A glutamate sat amid the small and nonpolar side chains of an exposed sheet on the target, a 3-hydroxyacyl-CoA dehydrogenase from Micrococcaceae. An 82-residue minibinder was modelled against this surface. Every structure and binding effect described here was computed, and none was measured.

Target sequence: MRALARTIAQAAVEVLAGTRPVQQLSRTLDPGCLAALQHRAALTRAHAASVQGGQSRLHRSPMVRSVHLCAVTDGVYEASLVVSEELRSRAVAMRLEGNNGAWKVTALEIG

Starting binder sequence: MNLPTFFIRLRGSLRVILYDEDEDKTLVLALRKIDENGKVVAEVKKISSDVDNEEEYLEIAIEEAPPYIREALERFKRRLSQ

Structure prediction before any mutation:
């Protein structure tokens, strides 16, 4: 479960950074989470274009620094993570629900 | 030392994440707001901790917290000390 939460958090931050297409999360995030992430990524991209003028600066893959899980009930976990980027860290929180051996993110918040 | 404190809401639970970058250690708290009279009363529970000095981390979080969260964190800190 930690590895899944870590992978999702890193991928979600990469979507916001513009380095990962949101559709790579379509099998993991429920449709509401996916749509919300896509919408936020579009707003982030529009803001970045208005501020910097477009010269991409050096990447850096976000790195998940800490992963903390809480079992809420049978088949439900909540995760709290810290993800570092080049200039800042940000928190990620998610709810993971298991069904038929598959896990889906049903709530996702990125600070 | 830089000790970022994060306040992030997930589904009606507010999480306070205190991350020590130098030690790579974290304290995670959950706050629930429950009030029989409609007043926000945050109950603080420790979700996870790998820090040695939780009280020191809480002092930093209290300084950064909004007023209503601050009161709940102060109560929690008092329960940790003797």
């Amino acid at each position: 479960m930690r590895a899944l939460a870590r992978t999702i958090a890193q991928a979600a931050v990469e979507v916001l950074a513009g380095t990962r297409p949101v559709q790579q999360l379509s099998r993991t995030l429920d449709p509401g989470c996916l749509a919300a992430l896509q919408h936020r990524a579009a707003l982030t991209r529009a803001h970045a274009a208005s501020v910097q003028g477009g010269q991409s600066r050096l990447h850096r893959s976000p790195m998940v620094r800490s992963v903390h899980l809480c079992a809420v009930t049978d088949g439900v976990y909540e995760a709290s993570l810290v993800v570092s980027e080049e200039l800042r860290s940000r928190a990620v929180a998610m709810r993971l629900e298991g069904n038929n051996g598959a896990w889906k993110v049903t709530a996702l918040e990125i600070g | 030392m830089n000790l970022p404190t994060f306040f992030i809401r997930l589904r009606g639970s507010l999480r306070v994440i205190l991350y020590d970058e130098d030690e790579d250690k974290t304290l995670v708290l959950a706050l629930r707001k429950i009030d029989e009279n409609g007043k926000v009363v945050a109950e603080v529970k420790k979700i996870s901790s790998d820090v040695d000095n939780e009280e020191e981390y809480l002092e930093i979080a209290i300084e950064e917290a909004p007023p209503y969260i601050r009161e709940a964190l102060e109560r929690f800190k008092r329960r940790l000390s003797q």

That glutamate, target E78, began in a salt bridge with binder R15. The binder's first strand laid F6, I8 and L10 across the surface around target A91 and A93, its second added I17 and Y19, and its third and fourth met target H68. Each candidate was made from the running best, initially this starting design, and replaced it only if it ranked higher.

The first candidate combined R11G and R15Q, and the binder's hold was predicted to loosen. Binder R11, in a loop, had rested against target R95 and A107, while R15, on the second strand, had paired with target E78 and hydrogen-bonded to S80. The candidate could not be placed reliably on the target, so its new contacts were unknown, and neither substitution could be blamed alone.

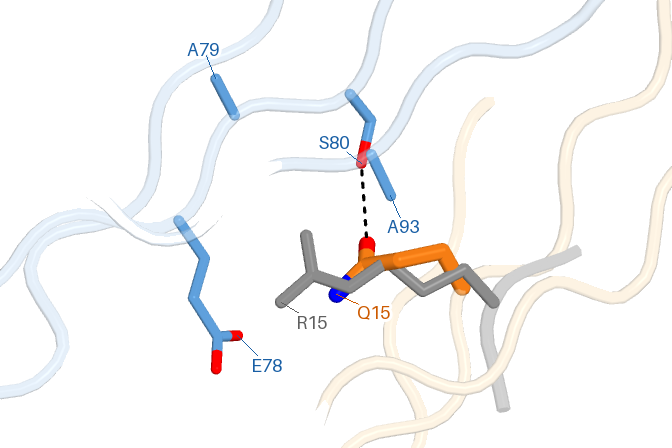
R15Q is shown near target E78, S80 and A93, with the old side chain gray, the new one orange and target residues blue. Here and below, any dashes link polar atoms that lie close in one sampled model; the discussion ignores those that don't recur across predictions.

With P4L, the binder likely ranked above the running best. Proline at this first-strand position had made no lasting contact, and leucine only grazed target S89, while binder R15 lost its packing against target E78. These contacts hardly explained the gain, although removing a proline may have suited the strand. P4L was carried forward.

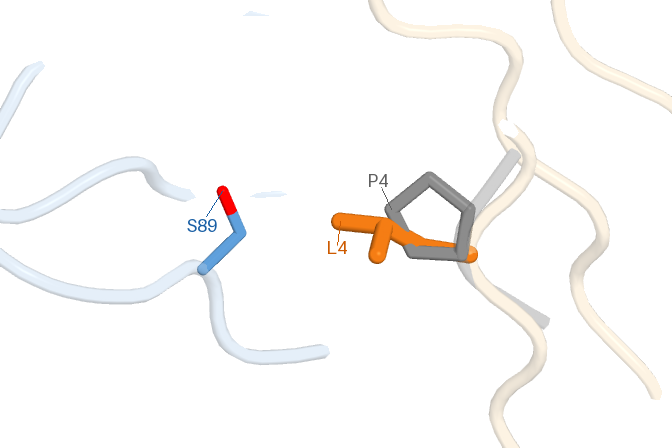
P4L is shown beside target S89.

Taken together, F6G and I8Y appeared to disfavor predicted binding strongly. Binder F6 had covered target V82, S89, R90 and A91, and I8 had covered target A91 through A93, E109 and I110. No dependable bound arrangement emerged. Stripping one nonpolar side chain from the first strand while enlarging its neighbor plausibly disrupted their shared patch.

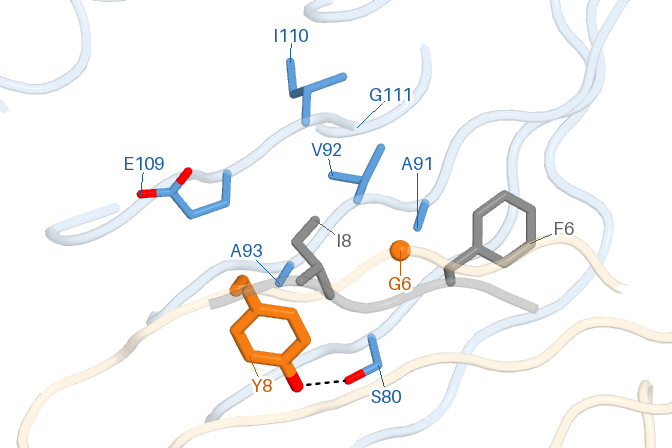
F6G and I8Y are shown with target A91, V92, A93, E109 and I110.

When R15A and Y19L were present, the modelled hold loosened greatly. Alanine could not reproduce the salt bridge to target E78, and leucine replaced a ring that had lain against target R65, S66 and V82. Either second-strand loss could have mattered, but the complex was too uncertain to show new contacts.

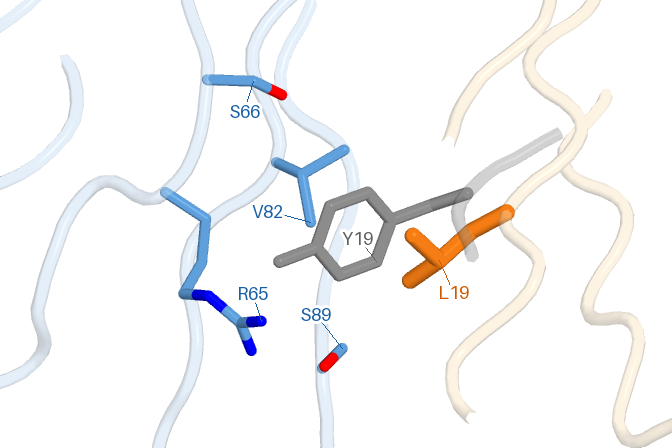
Y19L is shown among target R65, S66, V82 and S89.

With I8Y alone, the binder likely ranked below the running best. Tyrosine formed hydrogen bonds to the backbone of target A91 and G111 but gave up isoleucine's contact with V92. Other contacts shifted too, with binder F6 leaving target V82. The new bonds may not have repaid the cost of accommodating a hydroxyl. The milder setback also suggested that F6G had added to the earlier pair's damage.

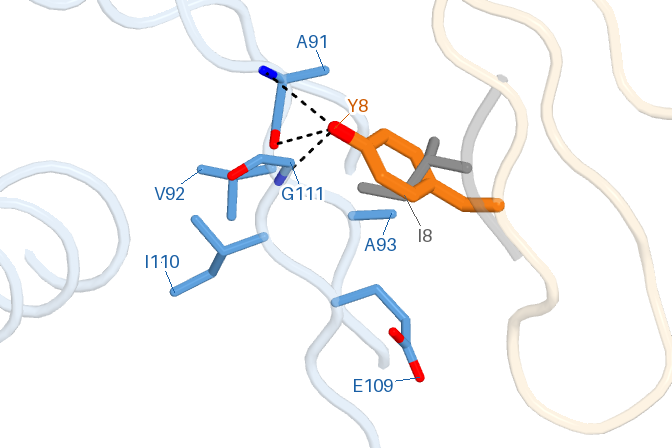
I8Y is shown with target A91, V92, A93, E109 and G111.

Taken on its own, R9K appeared to be binding-neutral in the prediction. Arginine and lysine at this first-strand position both merely brushed target E109, so the exchange preserved the positive charge and altered little at the interface. R9 stayed.

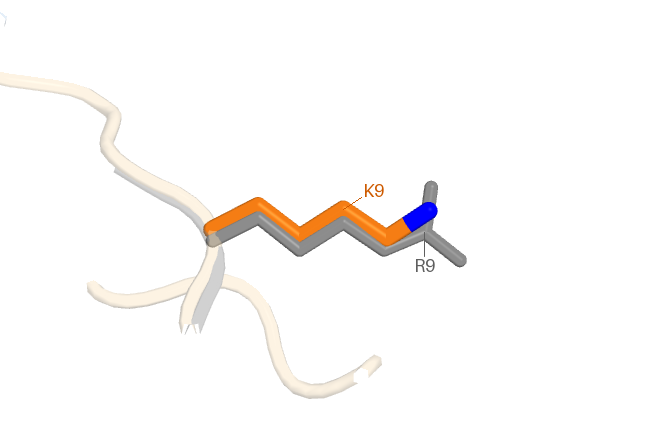
R9K is shown with no target residue near enough to be drawn.

With F6Y and L10I present, the binder's hold was expected to loosen. Tyrosine added a hydrogen bond to the backbone of target S89 but lost contact with V82. Farther along the first strand, isoleucine kept leucine's contacts with target A93, M94 and A107 while trading E78 for E109. Either the added hydroxyl or isoleucine's branching close to the backbone may have fitted less well, but the pair did not separate the two.

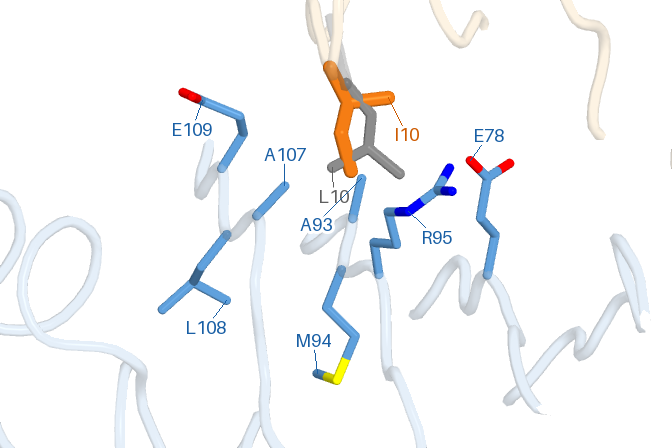
L10I is shown with target E78, A93, M94, A107 and E109.

With S48A, the binder likely ranked alongside the running best. Serine on the fourth strand had both touched and hydrogen-bonded to target H68, whereas alanine kept only the packing. The bond apparently added little, as often happens where water can offer a substitute. S48 was retained.

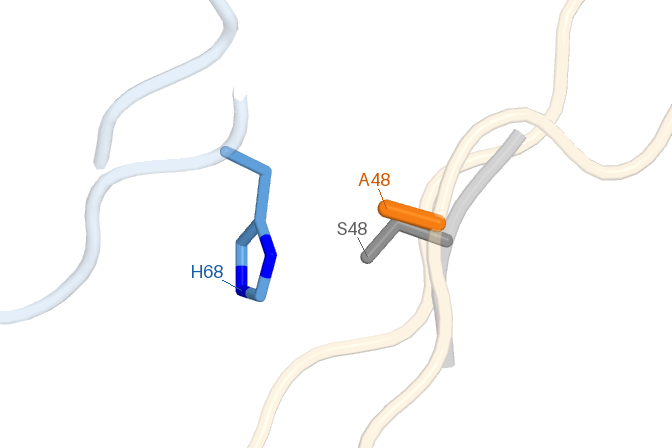
S48A is shown next to target H68.

On its own, R11P appeared to leave modelled binding about the same. Proline kept the loop against target A107 and removed a positive charge from beside target R95. Binder E21 gained a hydrogen bond to target S89, but binder F6 and I8 lost some of their packing. Gains and losses may have cancelled, and the substitution was not kept.

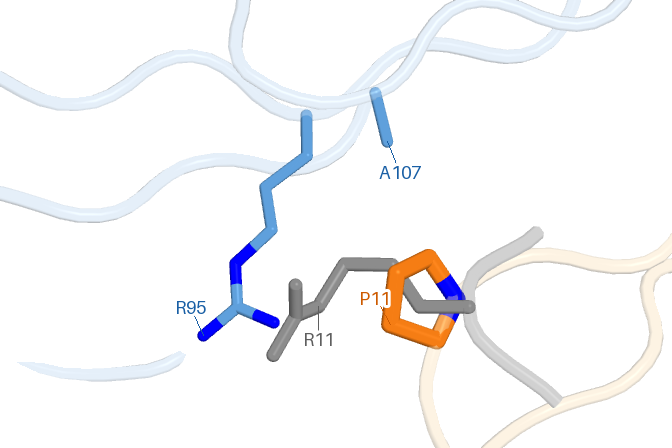
R11P is shown near target R95 and A107.

When R15Q was the only substitution, the computed hold weakened. Glutamine hydrogen-bonded to target S80 but surrendered the salt bridge to E78. Binder R32 took up a salt bridge with that glutamate without rescuing the candidate, which suggested that direct contact from position 15 mattered.

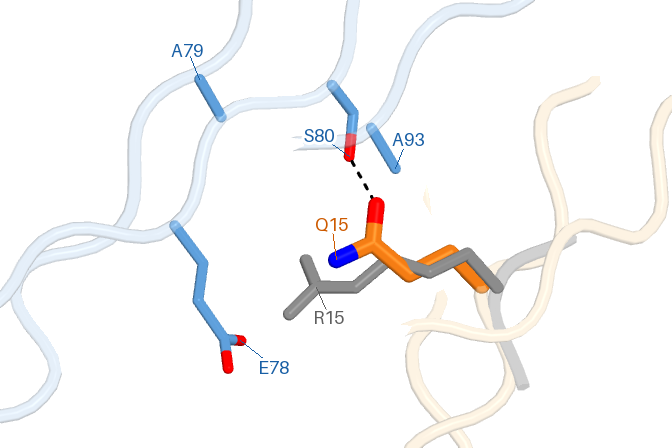
R15Q is shown with target E78, A79, S80 and A93.

With L10A, the binder likely ranked far below the running best. Leucine had spanned target E78, A93, M94 and A107, and with alanine no trustworthy complex was obtained. Because the two target alanines project so little, the binder probably had to supply the bulk here, and a lone methyl group could not.

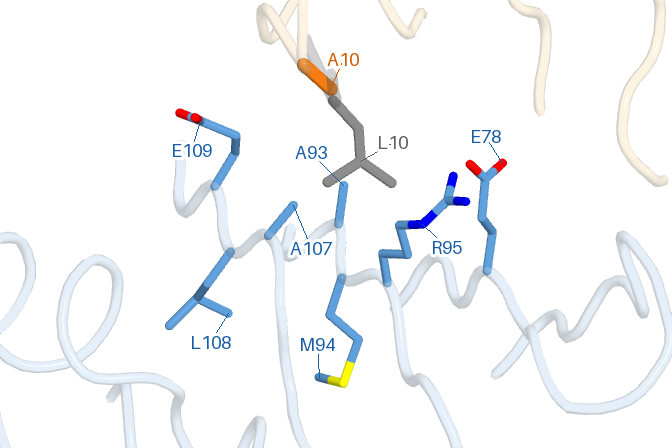
L10A is shown among target E78, A93, M94 and A107.

Together, R11D and D24Q appeared to disfavor predicted binding sharply. The loop arginine had leaned on target R95 and A107, while binder D24, on the third strand, had only skimmed target R65. Aspartate might have seemed a natural partner for target R95, but it is short, and the target also carried glutamates nearby. With the candidate's placement unresolved, the cause could not be assigned to either substitution.

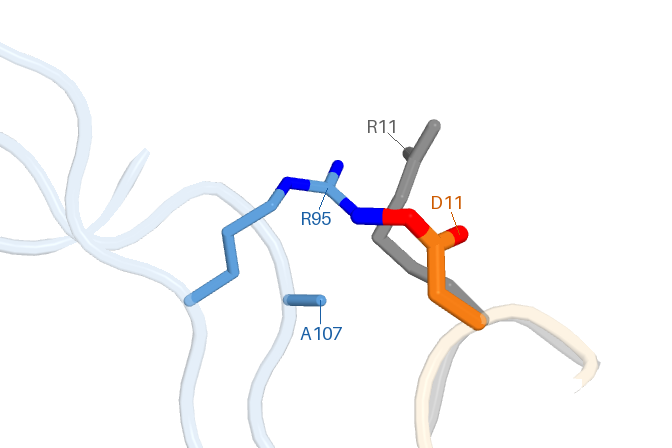
R11D is shown beside target R95 and A107.

Once F6W and I8F were present, the binder's hold was predicted to tighten. Tryptophan stayed on target S89, R90 and A91, though not V82. Phenylalanine preserved all of isoleucine's contacts and extended to target G111. Elsewhere, binder R11 gained a salt bridge to target E97 and a hydrogen bond to T106, and binder I17 reached target A91. Broad rings plausibly suited this low-lying surface, and phenylalanine offered one without tyrosine's hydroxyl. The credit belonged to the pair, and both were carried forward.

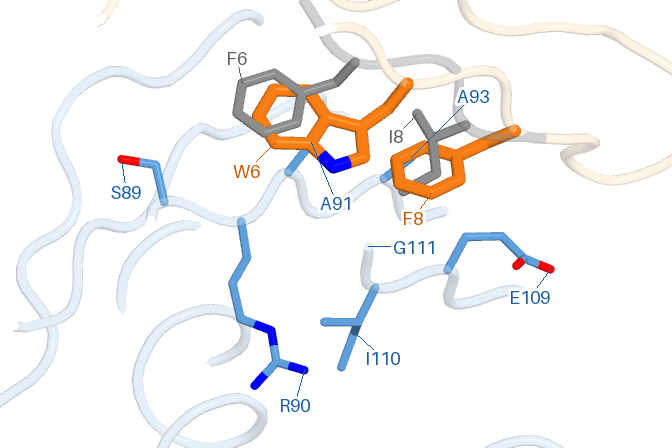
F6W and I8F are shown with target S89, R90, A91, A93, I110 and G111.

With E21N and I47E, the binder likely ranked far beneath the running best. Binder E21, in a loop, had hydrogen-bonded to target S89, and I47, on the fourth strand, had rested on target C70. The new contacts could not be established. Putting a charge against a largely nonpolar cysteine may have been costly, but that substitution was never tested alone.

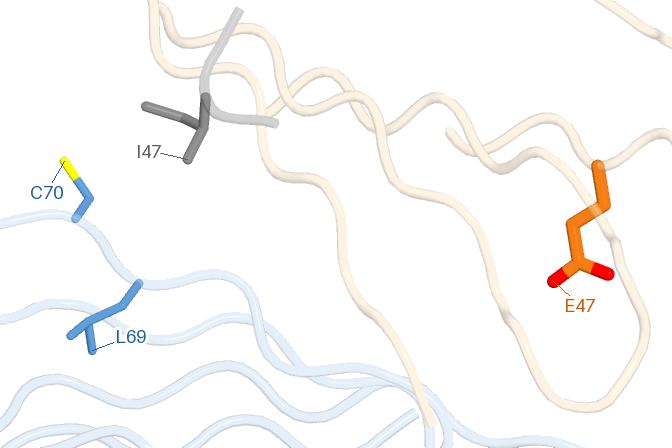
I47E is shown near target L69 and C70, with the candidate laid onto the earlier design's pose.

By itself, D24W appeared to disfavor computed binding. Like the aspartate before it, tryptophan made only glancing contact with target R65, and binder R11 lost its hydrogen bond to target T106. The substitution may have sacrificed a favorable negative charge near R65 while leaving a large ring with little to cover.

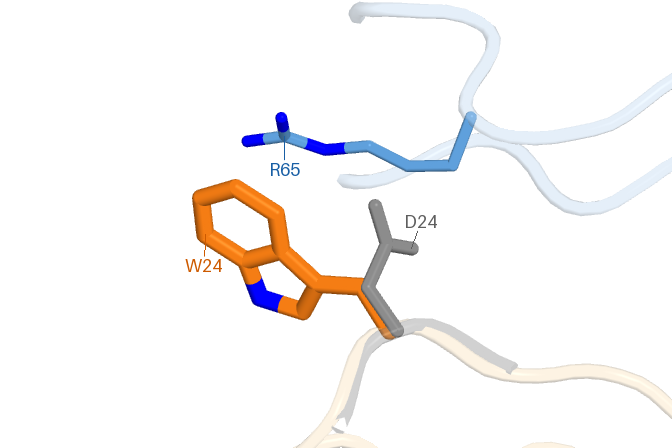
D24W is shown next to target R65.

When R15H was present, the modelled grip tightened. Histidine gave up arginine's salt bridge but stayed against target E78 and hydrogen-bonded to both E78 and S80. The same glutamate gained a hydrogen bond from binder S13 and a salt bridge from binder R32, although binder T26 lost its bond to target S66. R32 had also stepped in with R15Q, so the difference probably lay in the fuller network, with position 15 still engaging E78. R15H was carried forward.

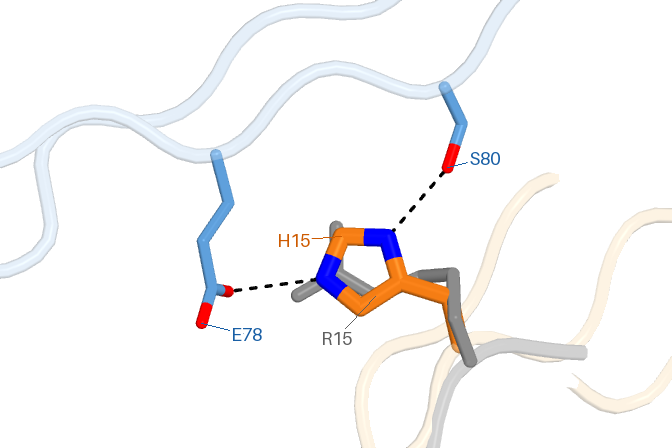
R15H is shown with target E78 and S80.

With E21P and D52E, the binder likely ranked ahead of the running best. Proline reduced the hydrogen bond with target S89 to a faint touch, and position 52, also in a loop, had no persistent target contact in either form. The contacts did not account for the gain. Proline may have stiffened its loop, but neither substitution was isolated, and both were kept.

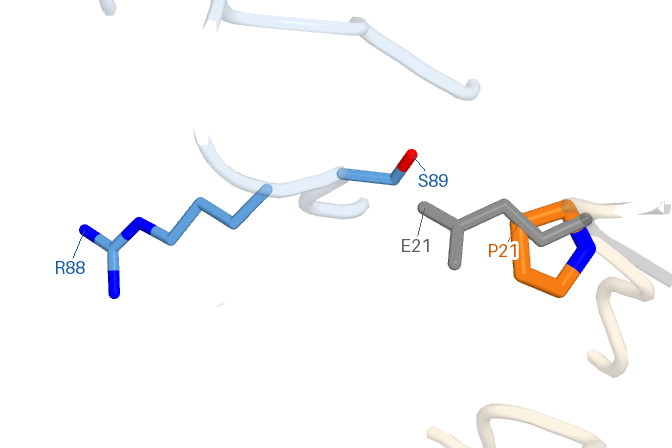
E21P is shown near target R88 and S89.

Taken on its own, D35V appeared to favor predicted binding. Neither residue at this third-strand position made steady contact with the target, so the interface offered no explanation. Valine generally suits strands better than aspartate does and may have steadied the binder's sheet. D35V joined the running best.

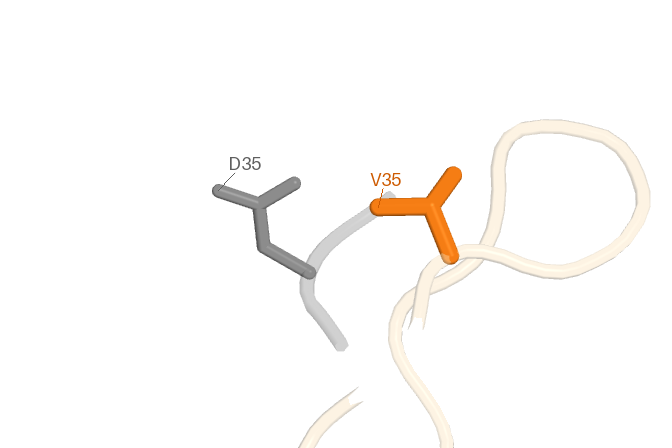
D35V is shown with the old binder laid onto the new pose and no target residue close enough to be drawn.

With L10F in place, the binder's hold was expected to loosen greatly. Phenylalanine kept leucine's contacts and added target R95 and E109, and a few contacts appeared elsewhere. However, neighboring binder F8 lost target V92, I110 and G111. The larger ring probably crowded the first strand out of its close fit, so L10 stayed.

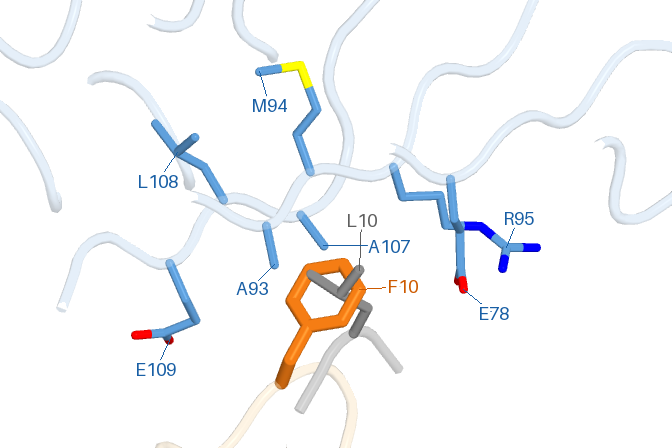
L10F is shown among target E78, A93, M94, R95, A107 and E109.

The best design overall carried P4L, F6W, I8F, R15H, E21P, D35V and D52E. It ranked far above the starting design, and its interface was predicted with confidence.

Final binder sequence: MNLLTWFFRLRGSLHVILYDPDEDKTLVLALRKIVENGKVVAEVKKISSDVENEEEYLEIAIEEAPPYIREALERFKRRLSQ

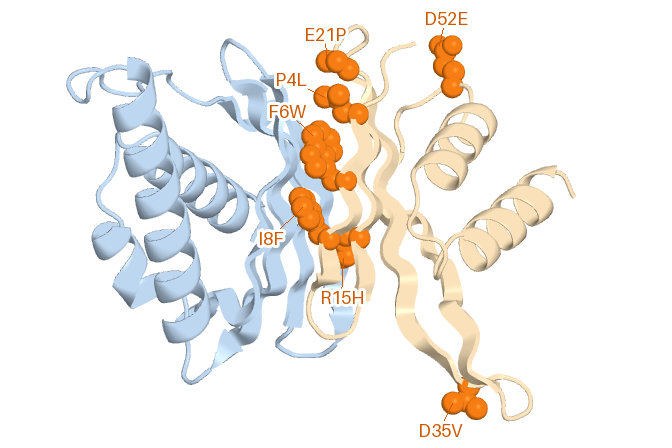
The whole final complex is shown with the target pale blue, the binder pale orange and the side chains that differ from the start as orange spheres.

For this target, the predictions favored a nonpolar first strand lying across target A91, A93 and A107. Tryptophan and phenylalanine did well together at binder positions 6 and 8, whereas every candidate with tyrosine at either fell back. Position 10 did best with leucine, and both shrinking it to alanine and enlarging it to phenylalanine were very costly.

Around target E78, the predictions favored a polar network of binder H15, S13 and R32, with position 15 touching the glutamate directly. Binder I17 and Y19 supplied packing around target S80 and V82, and binder T26, V28, I47 and S48 covered target H68, where the serine's hydrogen bond seemed dispensable. Binder R11 and D24 ended opposite complementary charges at target E97 and R65. The predictions argued against a bulky ring at position 24 and, less certainly because they came in pairs, against acidic residues at 11 and 47 or smaller ones at 6 and 19. They also rewarded strand-friendly residues at positions 4 and 35, despite little or no contact with the target.